The target is a YhcG N-terminal domain-containing protein from Bacteroides, possibly just one domain of it. The site is a mostly helical surface with adjoining loops, mixing nonpolar and charged side chains.

Target sequence: METVQYDYKQILQRIVAEIKSSRIQVARKITSATMELYWNIGKELSAQHLSKGYGAQVVEMLASDLQKEFPGTTGFSSRNLWEMKRFYERYCGESQKLQQSVAVLPWGHNLLLMSKCKNPEEIYFYATRSTELGWTRDVLLNYIKADAFSTREEQPKLHNFKETLPECLQEQAEEMLKSRYNLEFLGITKPILELELERRLVDKIKTFLLELLCKPLHNISYANKFIMQSDLN

Starting nanobody (VHH): QVQLVESGGGLVQPGGSLRLSCAASGSIDDFFEVGWYRQAPGEQRESVASMRFDDDTEYADSVKGRFTISRDNAKNTVALQMNSLKPEDTAVYYCHAAIFEGIDLYEYWGQGTQVTVSS

Numbering runs sequentially along each chain, with no antibody scheme. Every structure and binding verdict here comes from computation rather than experiment.

The starting binder is the current lead. Its binding loops, the CDRs, set F32 and F100 around target L111, while its R52, E58 and E107 form salt bridges.

## Design 1

I'd call E58->D + L105->I + Y106->E a heavy loser for predicted binding. In the current lead, E58 pairs with target K52 and R86, L105 touches target L111, and Y106 rests on target R180. A shorter acid might miss its partners, but the variant has no reliable placement, so the cause stays open.

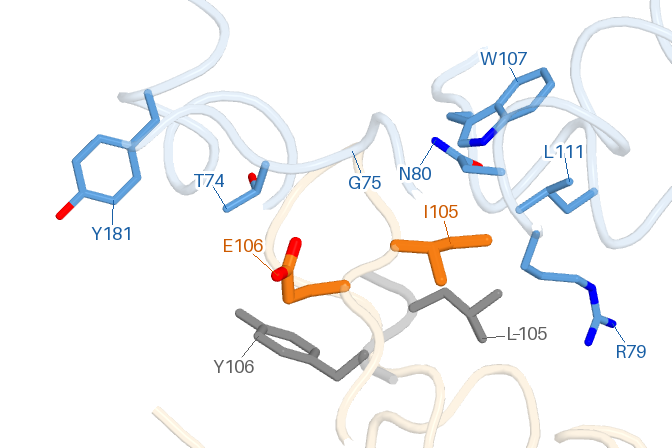
L105->I + Y106->E with target R79, L111 and Y181; old side chains are gray, new ones orange and target residues blue. These views use one predicted model apiece and draw its polar contacts as dashes; a bond that most other predictions lack is treated as absent in the text.

## Design 2

Carrying F32->N + G102->T + I103->L + E107->K, the binder is predicted to attach far less firmly. No convincing complex emerges. Plausibly, asparagine is too polar for target L111, and lysine repels target R79, formerly E107's salt-bridge partner.

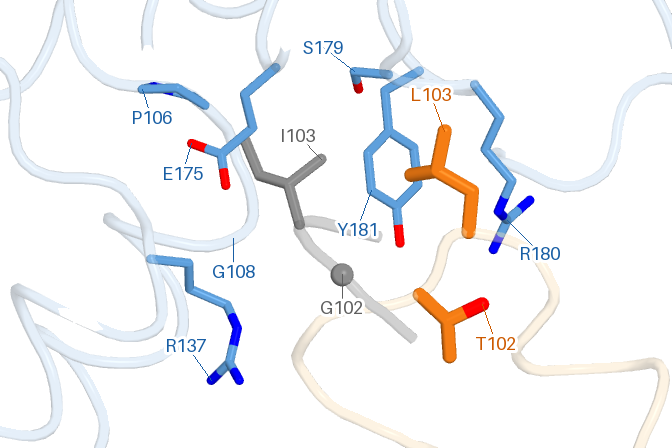
I103->L + G102->T, laid onto the earlier pose, with target P106, R137 and E175.

## Design 3

Consider D29->E + F31->M + F32->L + F53->L, which leaves predicted binding about level. Binder positions 29 and 31 make no lasting contact. L32 keeps target L111 but loses S115, and L53 still meets target K116. New salt bridges to target K118 and K145 may offset lost packing. The start remains the current lead.

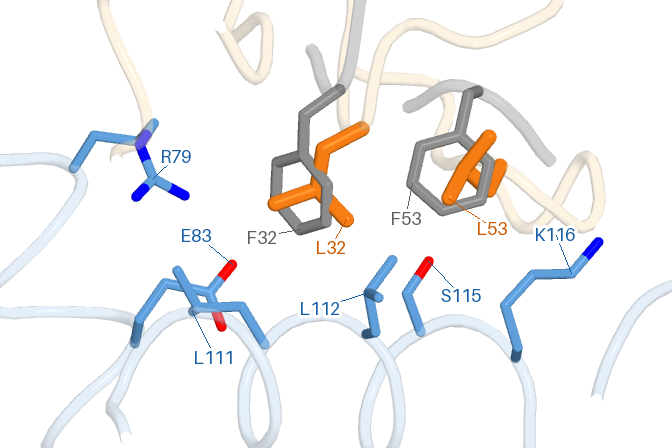
F32->L + F53->L with target L111, S115 and K116.

## Design 4

With D54->Y + A98->P + F100->R + E107->K, modelled binding weakens sharply. The pose is uncertain. Binder F100 had covered target G108, L111, L112 and R137, a patch that probably disfavors another positive charge, and the acid facing target R79 is again reversed.

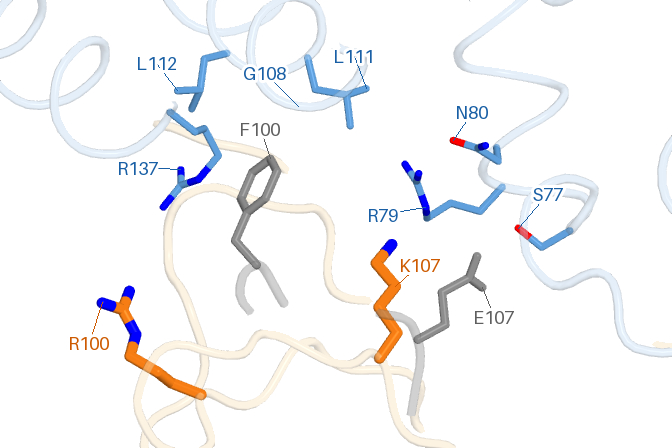
F100->R + E107->K, laid onto the earlier pose, with target R79, L112 and R137.

## Design 5

I'd call F31->M a winner for predicted binding, and it becomes the current lead. Neither side chain at this CDR1 position steadily touches the target, so the contacts don't explain the gain.

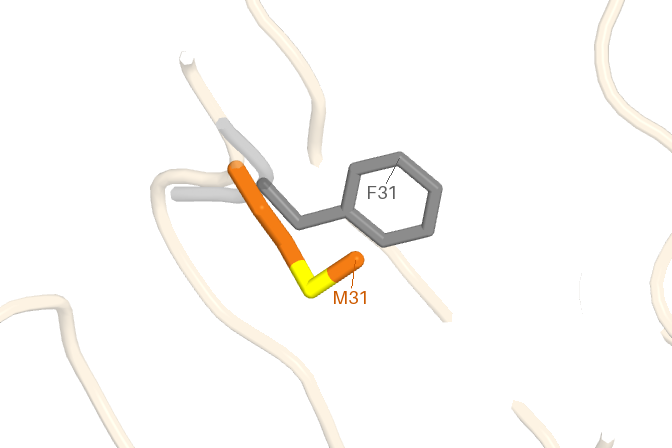
F31->M, with no target residue near enough to draw.

## Design 6

Carrying F32->L, the binder is expected to hold much less firmly. This CDR1 residue leaves target L111 and S115 for E83, and binder F53 loses target L112. In this setting, leucine apparently cannot preserve the ring's nonpolar packing.

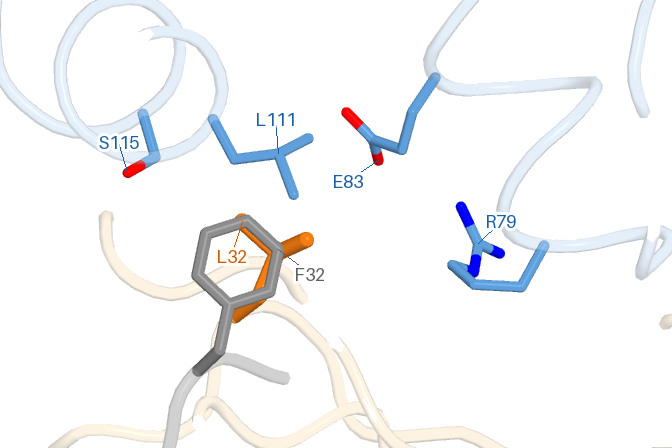
F32->L with target E83, L111 and S115.

## Design 7

Consider F32->P + A98->S + L105->N + Y106->H, which greatly worsens predicted binding. The binder cannot be placed with confidence. Its F32 and L105 both touched target L111; proline may distort CDR1, while asparagine offers a poor substitute for a hydrocarbon surface.

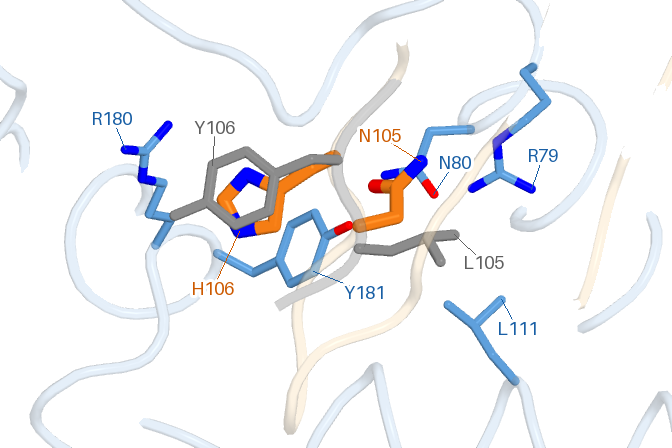
L105->N + Y106->H, laid onto the earlier pose, with target L111, R180 and Y181.

## Design 8

With D30->G + F100->T + I103->T + Y106->W, computed binding falls steeply. The pose shifts, and binder T100 hydrogen-bonds to target R137 but leaves L111 and L112. Binder E58 also loses target R86. The new polar contacts seem inadequate compensation.

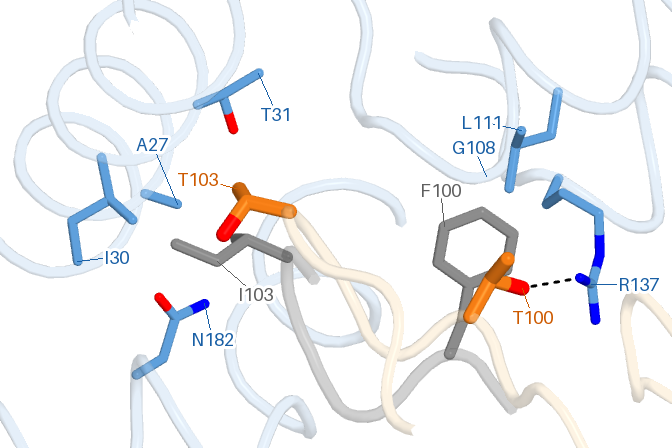
I103->T + F100->T with target T31, G108 and R137, the old binder laid onto the new pose.

## Design 9

I'd call F53->Y + D54->L + A98->Y + D104->Q a major loss for predicted binding. The binder docks differently: its L54 now meets target L112 and R137, previously F100's partners, and Q104 lacks D104's hydrogen bonds to target S179 and R180. No single swap can be blamed.

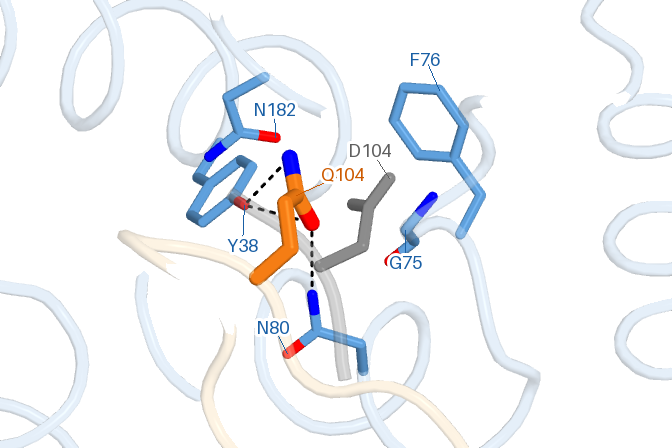
D104->Q with target N80 and N182, the old binder laid onto the new pose.

## Design 10

Carrying F32->M + F100->A + G102->R, the binder is predicted to attach less firmly. In a shifted pose, M32 retains target L111 and S115, but A100 loses packing against target G108 and R137. Binder R102 approaches target K178, where like charges may add a penalty.

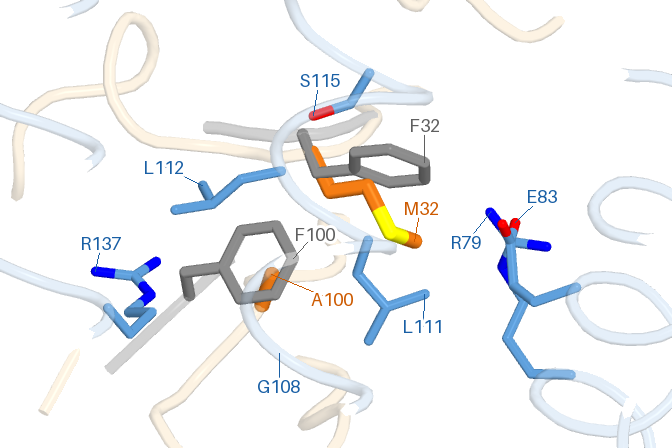
F100->A + F32->M with target L111, S115 and R137, the old binder laid onto the new pose.

## Design 11

Consider I103->V, which tends to leave modelled binding alone. The smaller CDR3 residue trades target E175 and S179 for P106 and a backbone hydrogen bond with G108, apparently an even exchange. It is not kept.

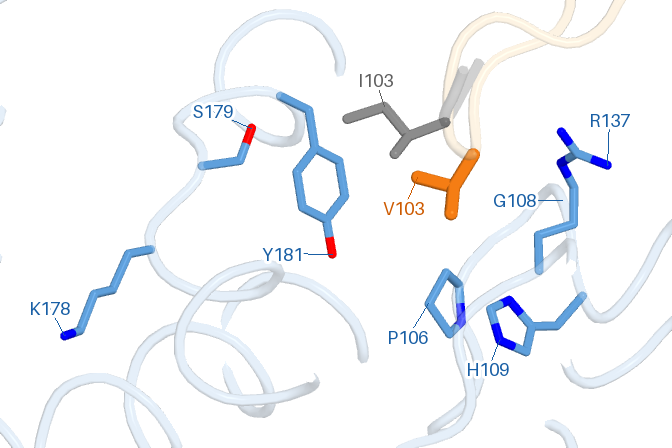
I103->V with target P106, G108 and S179.

## Design 12

With L105->M, predicted binding holds steady. Methionine, also nonpolar, preserves this CDR3 contact with target L111 and the backbone hydrogen bond to target Y181. Design 5 remains the current lead.

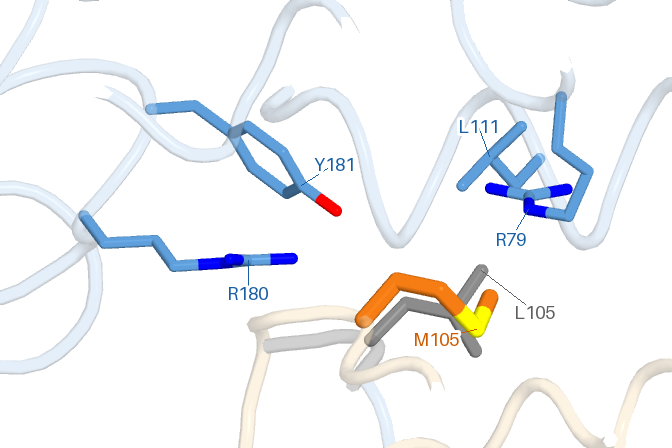
L105->M with target L111, R180 and Y181.

## Design 13

I'd call F32->L + D54->N + F100->I + Y106->A a predicted winner, and all four swaps enter the current lead. The pose shifts. Binder L32 and I100 cover target L111, while A106 gives up target R180. Where D54 only grazed target S115, N54 hydrogen-bonds to the target backbone at M114, S115 and C117; an amide can donate bonds that a carboxylate cannot. CDR1 also gains links to target K116 and K145.

Notice that F32->L alone was very costly. Its effect seems to depend on the accompanying swaps and the pose.

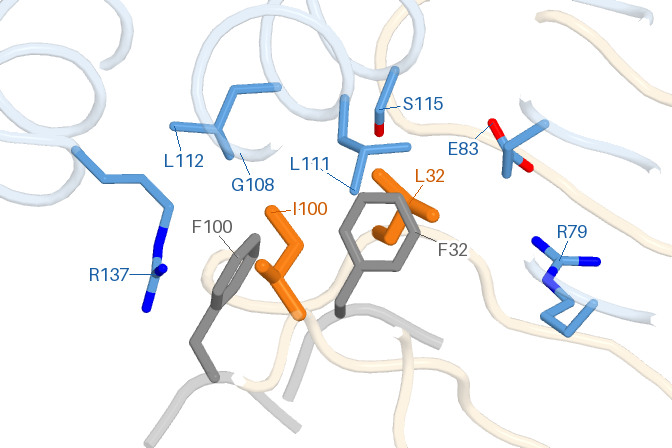
F32->L + F100->I with target L111, L112, S115 and R137.

## Design 14

Carrying L32->E + A98->D + I100->E + L105->Q, the binder is expected to grip far less firmly. No dependable pose remains. Binder L32 and I100 had packed against the target's leucines, where burying acids would probably cost too much lost hydration.

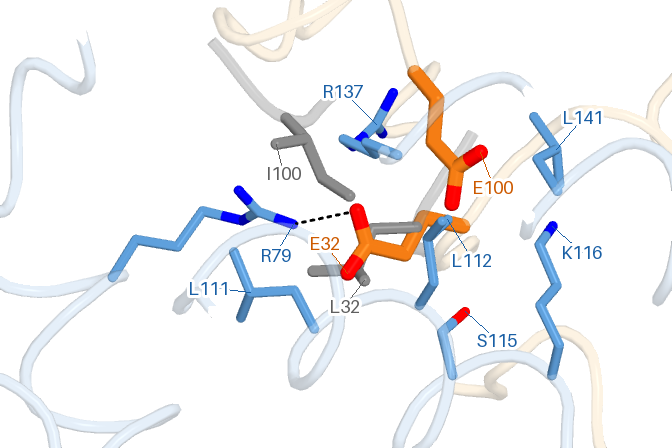
L32->E + I100->E with target L111, L112 and R137.

## Design 15

Consider L32->A + E33->F + F53->Y + I100->Q, which worsens predicted binding. Binder A32 has no stable contact, and F33 cannot replace E33's salt bridges to target K52 and R79. As the pose shifts, CDR1 also loses target K116 and K145. Binder Y53 reaches the target's leucines, seemingly without making up the difference.

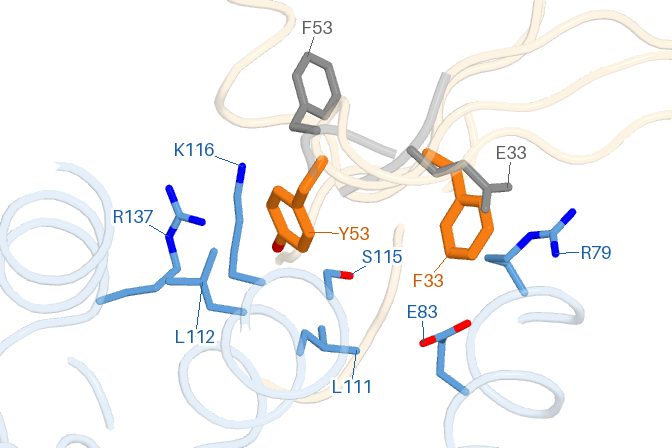
F53->Y + E33->F with target R79, E83 and L111, the old binder laid onto the new pose.

## Design 16

With D29->E, computed binding stays about the same. This CDR1 residue hydrogen-bonds to target K116 through its own backbone, so side-chain length probably matters little. The current lead is unchanged.

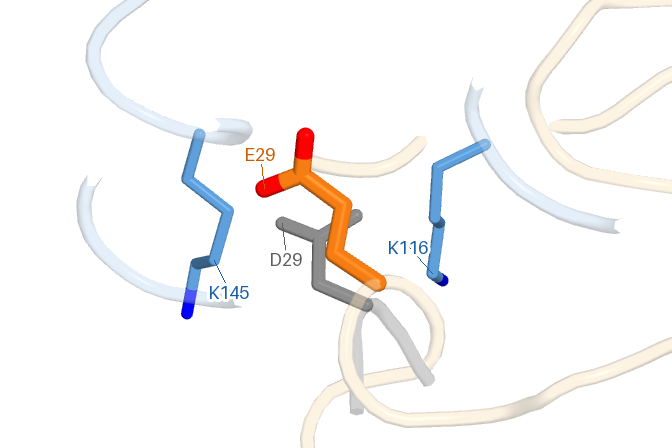
D29->E with target K116 and K145.

## Design 17

I'd call F53->G + A98->E + I99->T a winner for modelled binding, making it the current lead. Binder A98 only brushed target R79, whereas E98 forms a salt bridge with it, despite target E83 nearby. G53 gives up packing on target K116 but keeps backbone bonding to S115. Binder position 99 has no lasting contact either way. Meanwhile, L32 gains target L112 and L105 regains target L111. Charge pairing and added packing may both contribute, but no swap is tested alone.

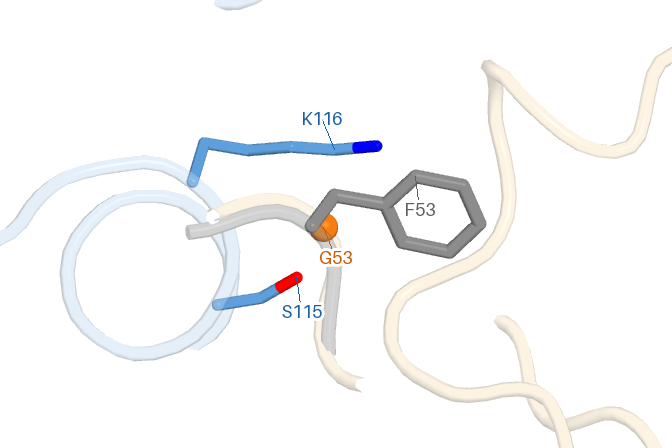
F53->G with target S115 and K116.

## What the target favors

Design 17 is the best overall, with predicted binding far better than the start. It carries F31->M + F32->L + F53->G + D54->N + A98->E + I99->T + F100->I + Y106->A.

Final sequence: QVQLVESGGGLVQPGGSLRLSCAASGSIDDMLEVGWYRQAPGEQRESVASMRGNDDTEYADSVKGRFTISRDNAKNTVALQMNSLKPEDTAVYYCHAETIEGIDLAEYWGQGTQVTVSS

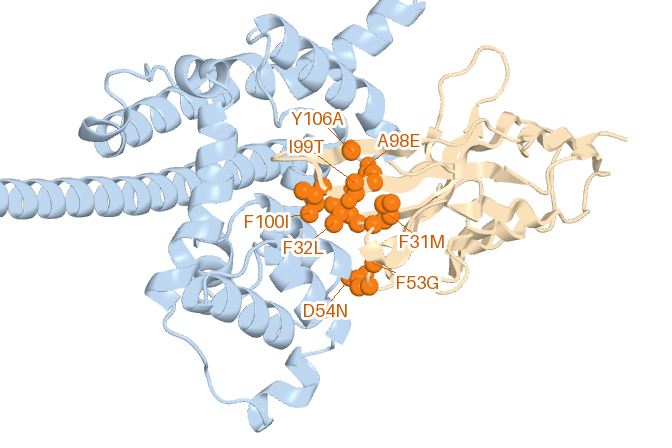
The final complex, with the target pale blue, the binder pale orange and side chains that differ from the start as orange spheres.

The predictions favor substantial nonpolar side chains at binder positions 32, 100 and 105, gathered around target L111 and L112. Leucine, isoleucine and leucine serve in the final combination, although leucine at 32 depends on context. Methionine at 31 helps for reasons the contacts leave unclear.

Around that core, they favor acids facing the target's basic residues: binder D30 with target K145, E33 with target K52, R79 and R86, D56 with target K118, E58 with target K52, and E98 with target R79. Binder R52 answers target E83. Hydrogen bonds complete the interface, from binder G53 and N54 to target S115 and C117, and from binder D104 to the target's G75 to S77 loop.

They disfavor designs with charged, polar or very small residues at binder 32 or 100, polar residues at 105, or lysine at 107. Those warnings come from combined swaps, so treat them as patterns and judge each swap in the pose where it will sit.